# Mutating an antibody Fv against a YCII-related domain

The surface covered by this antibody Fv centred on a helix rich in charged residues, together with the loop leading into it and a neighbouring strand and loop. The target was a YCII-related domain-containing protein from Gammaproteobacteria. All structures and binding outcomes here were computed, and none was checked by experiment.

Target sequence: MLHAVTLTYLRHEEDIARHLDAHKQWLIRGFKEERIIFAGPLSNGSGGYILFHSDNSDSVHHFLKDDPFVEHNVVSVSLVSIEPALCSKDFPEKWSGESKAI

Starting binder: VH: EVQLQESGTELVKPGASVKISCKASGYTLTDGYAHWVKQRPEQGLEWIGYILLFLNFPKYNEKFKVKATLTADQSSSTAYMQLNSLTSEDSAVYFCKRIAANPDAKTYWGQGTTLTVSS VL: DIELTQSPSSLSASLGGKVTITCKASQDLSNFLGWYQHKPGKGPRLLIHYATESQPGIPSRFRGSGSGRDYSFSISNLEGGDIATYYCLQFGSDPTFGGGTKLEIK

Predicted structure:
């Protein structure tokens, strides 16, 4: 199961900057623990996007609570859970679930 | 102590491009933000955009989206701004503002780069 | 874009006096507004952050107030070193500056 997480900024400038290094370290932990597939800023600058791989959304919510951006009210969180059905043939099998490669 | 080293005065011809720089001497600014501000005589200040150095991710004021290109070299703690298709309206002082990515969020302003566009 | 209407565009005042500058926003800023001092040949200097918060090392005679769309900045006990152009800056969305206020001391 994949989980699409959108983080939307509630703060600006120095408020974001104060927590940015801690947020980066939290992201690095998520990658190293193989929870996060990818992350990046939204192109309009309003926040960030994180794609998780997990068997349940409760695990994702628990990990998100440890994000310094969430803890300090720098962002609001939106989570959508996805059952992979179709994927590119080059999409890694460890994240594709039972999807059909095309 | 952090010091900002900016490009010096630039004299360029209309239609050319110029790339100005903002280098921080301290390693604490390698992950932060760099903002660019335009100041024309008697016309005040305009925000151009910022770049997040860690991600090399720029955000632009819509007015400057075509005129300016923001880039960064994180390893040298240097932010760059390229201005394209120069006209006399681009003659201005350009300020760099750096914000540290740490709990203090210390902010540093450059002294400005003067750009003169003349034929 | 959020527009800031800064008034007045210029001021002339006496040493030891007091001046007030206003900044009105086109929409609610939720106190995401700063006040800057700018002198020729130098970078802008942040004096007041989040509408009312004095920055470290800024004398208490510089004060910010207001909320919502209406903000004020005052300088009391004016000194010669206060000759500058002052700007409000909103950062509730893409940053924009007020038109500036030139302060001169008679």
């Amino acid at each position: 199961m994949l989980h699409a997480v959108t983080l939307t900024y509630l703060r600006h400038e120095e408020d974001i900057a104060r927590h940015l290094d801690a947020h980066k370290q939290w992201l690095i932990r998520g990658f190293k623990e193989e929870r996060i597939i990818f992350a990046g800023p939204l192109s309009n600058g309003s926040g960030g996007y994180i794609l998780f791989h997990s068997d349940n959304s409760d695990s994702v919510h628990h990990f998100l609570k440890d994000d310094p951006f969430v803890e300090h009210n720098v962002v609001s969180v939106s989570l959508v859970s996805i059952e992979p059905a179709l994927c590119s043939k080059d999409f890694p099998e460890k994240w594709s679930g039972e999807s059909k490669a095309i | 102590e952090v010091q900002l080293q900016e490009s010096g005065t630039e004299l360029v011809k209309p239609g050319a491009s110029v790339k100005i720089s903002c280098k921080a001497s301290g390693y604490t600014l390698t992950d932060g933000y760099a903002h660019w501000v335009k100041q024309r005589p008697e016309q005040g200040l305009e925000w151009i955009g910022y770049i997040l150095l860690f991600l090399n991710f720029p955000k632009y004021n819509e007015k400057f989206k075509v005129k300016a290109t923001l880039t960064a070299d994180q390893s040298s703690s240097t932010a760059y701004m390229q201005l394209n298709s120069l006209t006399s309206e681009d003659s201005a002082v350009y300020f760099c503002k750096r914000i540290a990515a740490n709990p203090d969020a210390k902010t540093y302003w450059g002294q400005g780069t003067t750009l003169t566009v003349s034929s | 874009d959020i527009e800031l209407t800064q008034s007045p565009s210029s001021l002339s005042a006496s040493l030891g006096g007091k001046v007030t500058i206003t900044c009105k926003a086109s929409q609610d800023l939720s106190n995401f507004l700063g006040w800057y001092q700018h002198k020729p040949g130098k970078g802008p200097r942040l004096l007041i952050h989040y509408a009312t918060e004095s920055q470290p090392g800024i004398p208490s005679r510089f004060r910010g107030s207001g909320s919502g769309r209406d903000y004020s900045f005052s300088i009391s006990n004016l000194e010669g070193g206060d000759i500058a152009t002052y700007y409000c800056l909103q950062f509730g969305s893409d940053p924009t500056f007020g038109g500036g206020t030139k302060l001169e001391i008679k």

Numbering runs sequentially along each chain. Binder residues are marked heavy or light, and unmarked residues belong to the target.

At the start, heavy CDR-H3 lay along the helix at A17, R18 and L20, while CDR-H2 reached K24 and the stretch from P41 to G45. The light chain met H12, E14 and D15. Each step made one mutation in the current lead, the best design up to that point.

## Step 1: light F32W

Light F32W presumably made the binder inferior to the current lead, the starting design. In CDR-L1, phenylalanine packed against H12. Tryptophan kept that contact and extended to D15, but a larger ring beside a carboxylate may have offered little in return for its bulk.

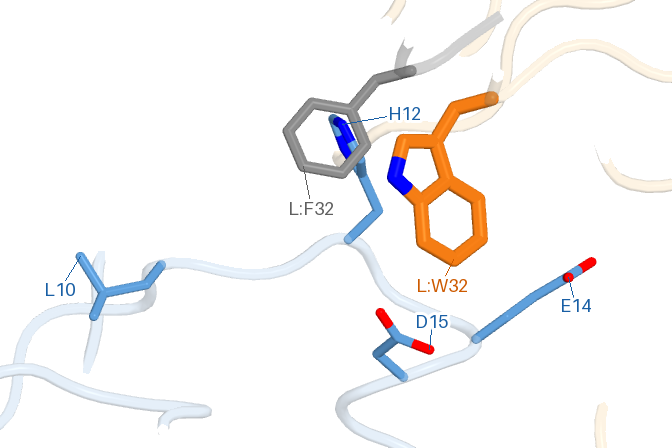
Light F32W is shown with target L10, H12, E14 and D15, with the old side chain gray, the new one orange and the target's residues blue. Here and below, any dashes link polar atoms that lie close in one sampled model; only those that persist from model to model count as bonds in the text.

## Step 2: heavy A100G

The binder bearing heavy A100G was predicted to hold the target less well than the current lead. Both alanine and glycine only grazed A17, so the differences lay elsewhere in CDR-H3: heavy A101 gained a main-chain hydrogen bond with D21, while the backbone of heavy D104 lost its bond to R18. Glycine permits more backbone conformations and may have loosened the loop.

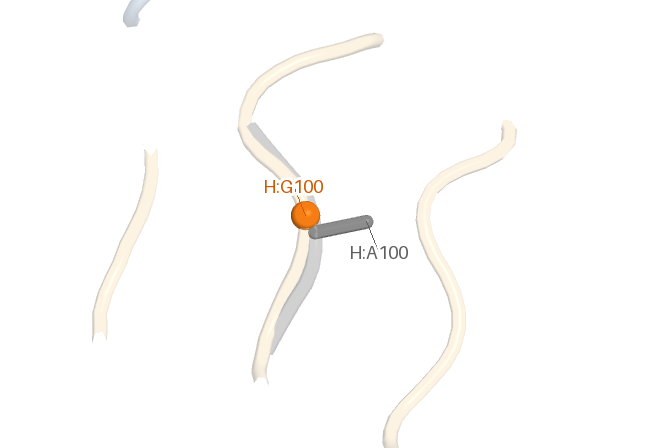
Heavy A100G is shown with no target residue near enough to draw.

## Step 3: heavy F54M

There was reason to expect that heavy F54M made binding much weaker. Phenylalanine in CDR-H2 had rested against K24, whereas the methionine variant could not be placed reliably on the target. A flat ring suits the long aliphatic stem of lysine, and a flexible chain was probably a poor substitute.

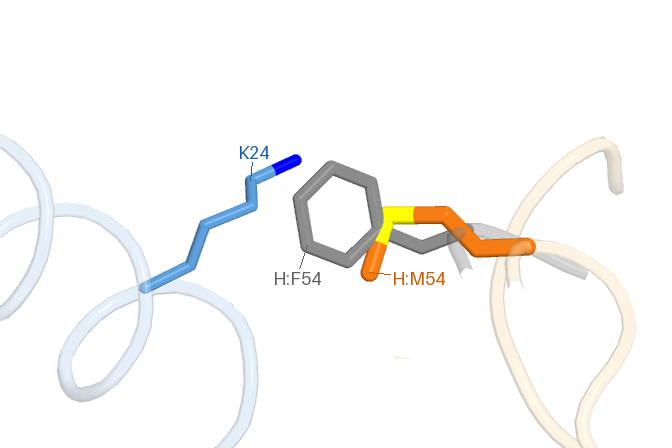
Heavy F54M is shown with target K24.

## Step 4: heavy K59P

The model suggested that heavy K59P hindered recognition of the target. Lysine in CDR-H2 had only brushed N44. Proline packed on G45, but heavy F57 lost its own contact there. Farther away, heavy K97 formed a salt bridge with E14, heavy I99 packed on E14, and light H49 replaced light F32 against H12. Proline's constrained backbone may have disturbed CDR-H2 enough to outweigh the gains.

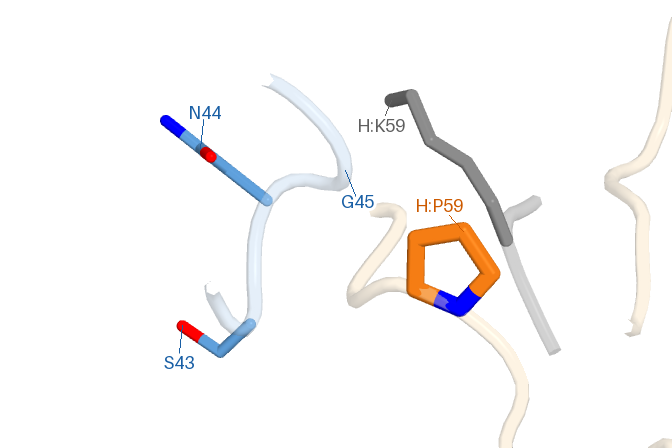
Heavy K59P is shown with target S43, N44 and G45.

## Step 5: heavy Y33W

For heavy Y33W, the computed verdict was detrimental. Tyrosine in CDR-H1 packed on A17, and tryptophan spread across E13, I16, A17 and L20. However, the backbone hydrogen bonds from heavy P103 and D104 to R18 disappeared. The larger ring seemingly won its extra contact at the expense of CDR-H3.

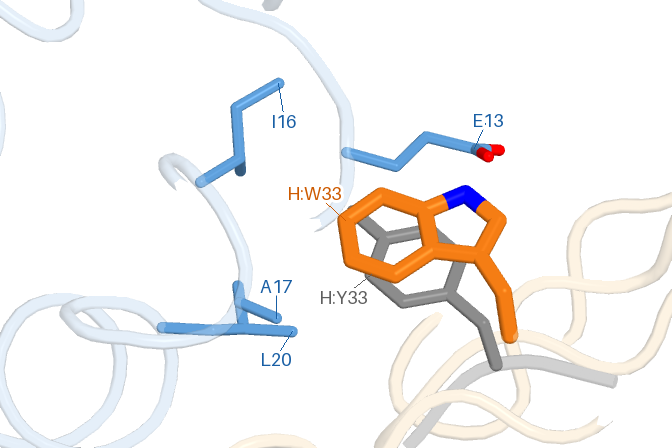
Heavy Y33W is shown with target E13, I16, A17 and L20.

## Step 6: heavy N102G

Heavy N102G gave what was likely a poorer binder than the current lead. Glycine preserved the main-chain hydrogen bond between this CDR-H3 position and A17, but heavy D104 lost its bond to R18. New packing of heavy I99 on E14 and heavy A105 on A17 did not compensate, nor did light Y50 replacing light F32 at H12. The asparagine side chain may have helped to shape the loop.

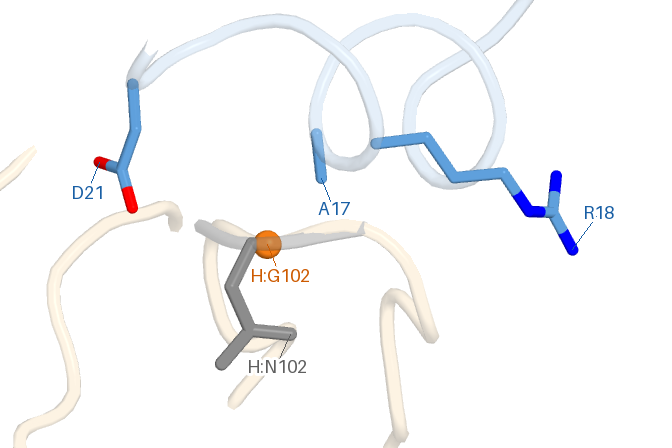
Heavy N102G is shown with target A17, R18 and D21.

## Step 7: heavy T107Y

Heavy T107Y presumably left the binder inferior to the current lead. Threonine, at the end of CDR-H3, lay just within reach of E14, and tyrosine found no lasting target contact. Heavy K97 and I99 engaged E14, while light H49 lost its hydrogen bond to that residue and light F32 left H12. These exchanges did not clearly explain the decline.

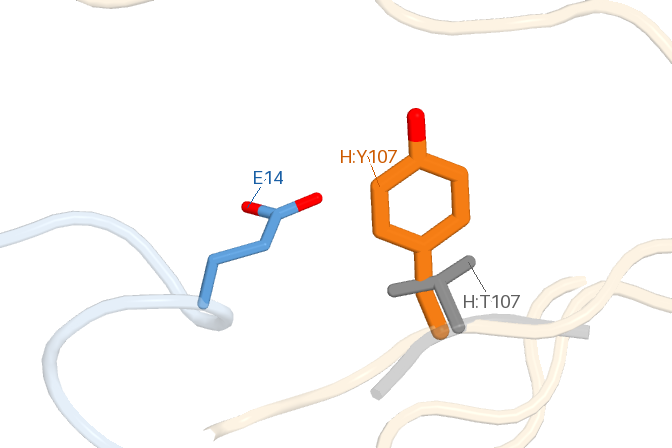
Heavy T107Y is shown with target E14.

## Step 8: heavy F57L

The binder bearing heavy F57L was expected to hold the target less well than the current lead. Phenylalanine in CDR-H2 spanned P41, S43 and G45, but leucine reached only P41. Light Y50 gained a hydrogen bond to the H12 backbone, evidently too little to compensate. A broad ring probably covered this stretch of small residues better than a branched chain.

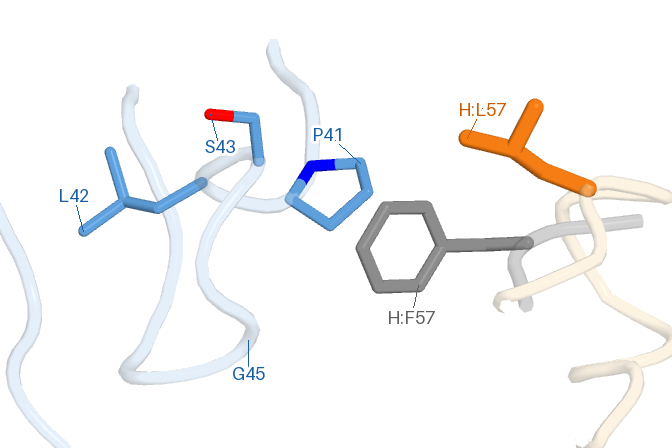
Heavy F57L is shown with target P41, L42, S43 and G45.

## Step 9: heavy N102F

There was reason to expect far weaker binding with heavy N102F. Asparagine had been joined to A17 through the main chain, but phenylalanine yielded no trustworthy model of the complex. With glycine also unfavourable, the position seemed to prefer a compact polar side chain.

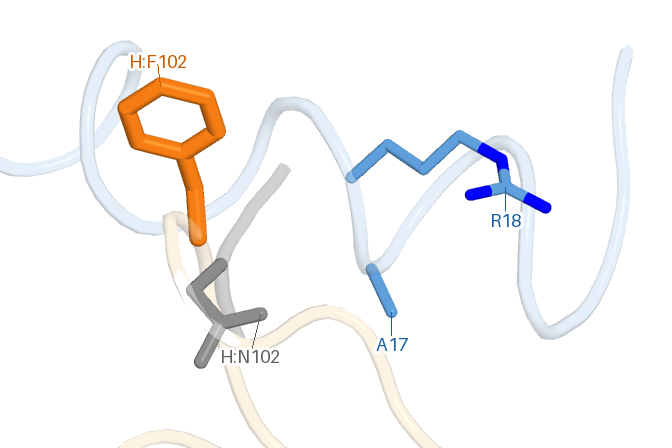
Heavy N102F is shown with target A17 and R18, the variant laid onto the earlier design's pose.

## Step 10: light P95K

The model suggested that light P95K enhanced recognition of the target. Proline in CDR-L3 had no persistent target contact, whereas lysine formed a salt bridge with E13, at the acidic start of the helix. Heavy I99 also packed on E14, while light F32 left H12 and light H49 lost its hydrogen bond to E14. Those same shifts had accompanied the decline in step 7, which pointed to the new charge pair as the likely benefit. This variant became the current lead.

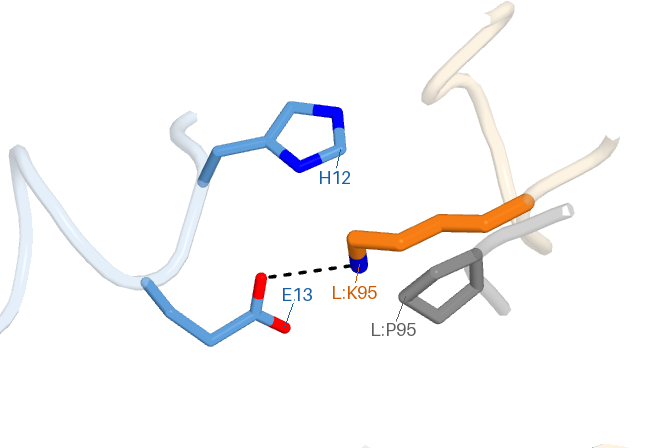
Light P95K is shown with target H12 and E13.

## Step 11: heavy A100E

For heavy A100E, the computed verdict was inconsequential, and the mutation was not kept. Like alanine, glutamate only grazed A17, and the one gain was heavy K59 packing on G45. Since glycine had fared worse, this position perhaps needed a side chain mainly to restrain the backbone.

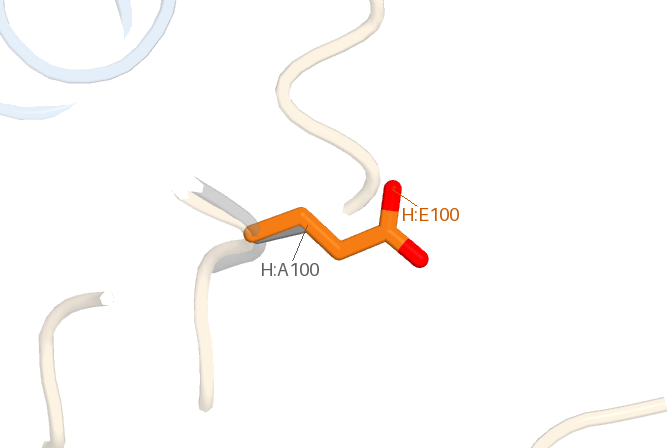
Heavy A100E is shown with no target residue close enough to include.

## Step 12: heavy N102Y

Heavy N102Y likely produced a poorer binder than the current lead. The main-chain bond to A17 vanished, tyrosine made no stable target contact, and heavy P103 and D104 lost their bonds to R18. Together with the glycine and phenylalanine variants, this suggested that asparagine supported a loop shape that neither a ring nor a missing side chain could maintain.

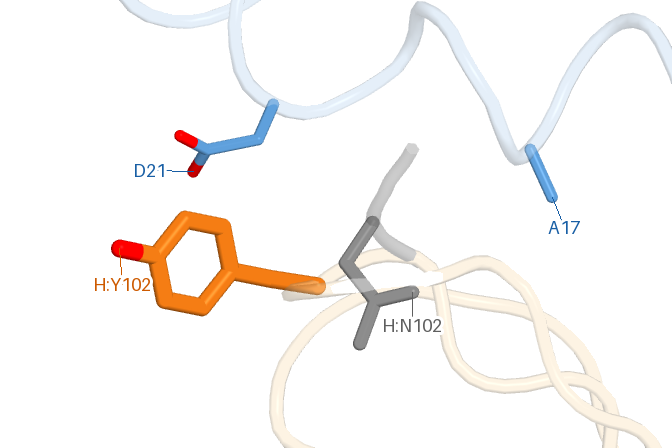
Heavy N102Y is shown with target A17 and D21.

## Step 13: heavy I99P

Heavy I99P presumably made the binder far inferior to the current lead. Isoleucine packed on E14, whereas proline merely skimmed A17. Heavy A101 and N102 gave up their contacts with L20 and A17, respectively, and hydrogen-bonded to D21 instead. Heavy Y33 traded E13 for L20. Proline apparently reshaped CDR-H3 and shifted the contacts along the helix.

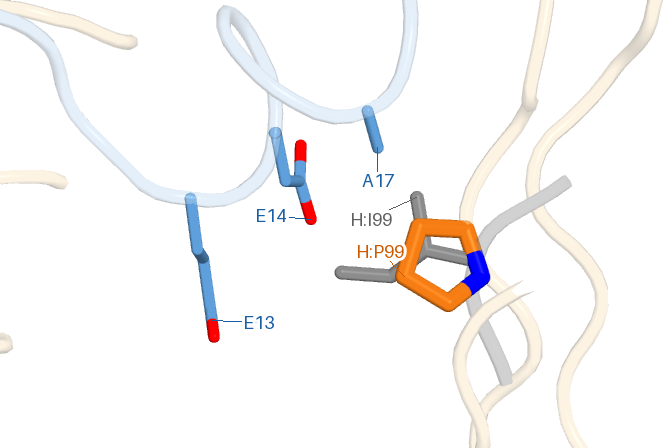
Heavy I99P is shown with target E13, E14 and A17.

## Step 14: heavy F54W

The binder bearing heavy F54W was predicted to hold the target better than the current lead. Phenylalanine packed on K24, and tryptophan kept that contact while adding L20, one helical turn away. Given the result with methionine, the site appeared to favour an aromatic face, ideally one wide enough to reach the leucine. This variant, which retained light P95K, became the current lead.

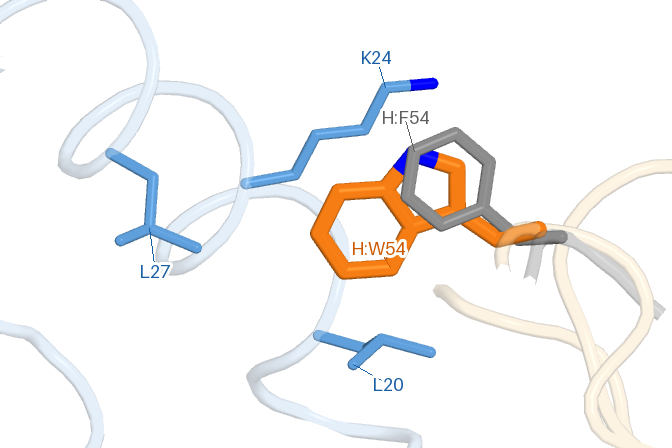
Heavy F54W is shown with target L20, K24 and L27.

## Step 15: heavy Y33H

There was reason to expect that heavy Y33H weakened binding. In the current lead, tyrosine packed on E13 and A17, but the smaller histidine kept only E13. Since tryptophan had also fared worse, tyrosine seemed the right size to reach A17 without unsettling CDR-H3.

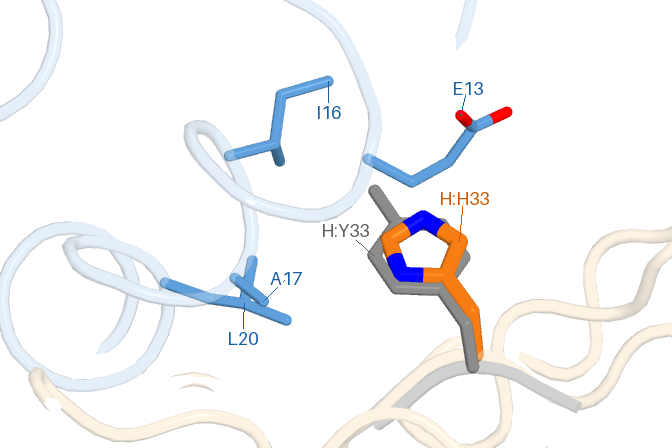
Heavy Y33H is shown with target E13, I16, A17 and L20.

## Step 16: light Y50E

The model suggested that light Y50E left recognition about unchanged, and the current lead stood. Tyrosine in CDR-L2 packed on R11 and H12 and hydrogen-bonded to D15 and the H12 backbone. Glutamate lost these interactions and placed a negative charge near D15. The contacts did not explain why this cost so little.

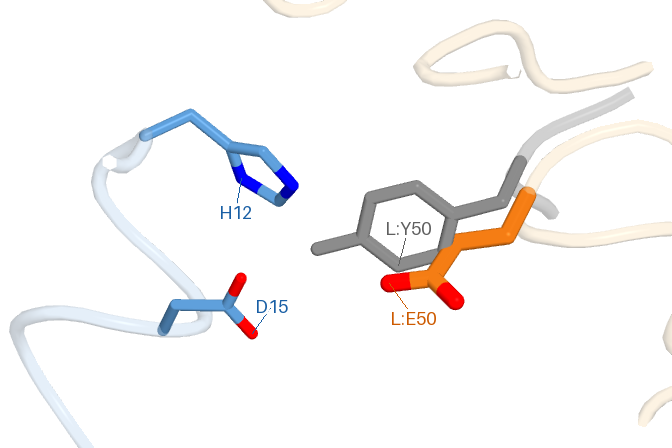
Light Y50E is shown with target H12 and D15, the old binder laid onto the new pose.

## The design with light P95K and heavy F54W

The best design carried light P95K and heavy F54W. It was predicted to bind far better than the starting Fv, and its interface was modelled with confidence.

Final binder: VH: EVQLQESGTELVKPGASVKISCKASGYTLTDGYAHWVKQRPEQGLEWIGYILLWLNFPKYNEKFKVKATLTADQSSSTAYMQLNSLTSEDSAVYFCKRIAANPDAKTYWGQGTTLTVSS VL: DIELTQSPSSLSASLGGKVTITCKASQDLSNFLGWYQHKPGKGPRLLIHYATESQPGIPSRFRGSGSGRDYSFSISNLEGGDIATYYCLQFGSDKTFGGGTKLEIK

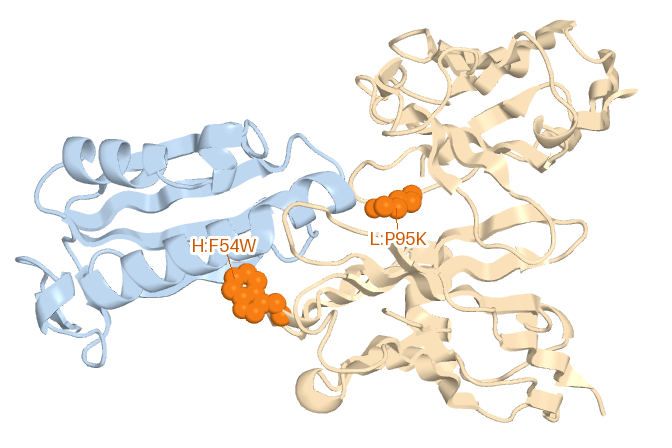
The whole final complex is shown with the target pale blue, the binder pale orange and the side chains that differ from the start as orange spheres.

## What the predictions favoured

The predictions favoured positive charge at the acidic start of the helix, where light K95 paired with E13. Heavy K97 likewise paired with E14, and heavy D31 with K24, although neither position was varied. Aromatic side chains were preferred in sizes matched to each site: tryptophan at heavy 54 over L20 and K24, tyrosine at heavy 33 against E13 and A17, and phenylalanine at heavy 57 across P41, S43 and G45.

Along the middle of the helix, the models favoured a CDR-H3 that kept its backbone bonds to A17 and R18, with isoleucine at heavy 99 and asparagine at heavy 102. Heavy 100 and light 50 each tolerated glutamate without predicted gain. The changes to avoid were glycine or proline at the CDR-H3 positions tested, proline at heavy 59, rings at heavy 102 or 107, tryptophan at heavy 33 or light 32, and smaller or non-aromatic replacements at heavy 33, 54 and 57.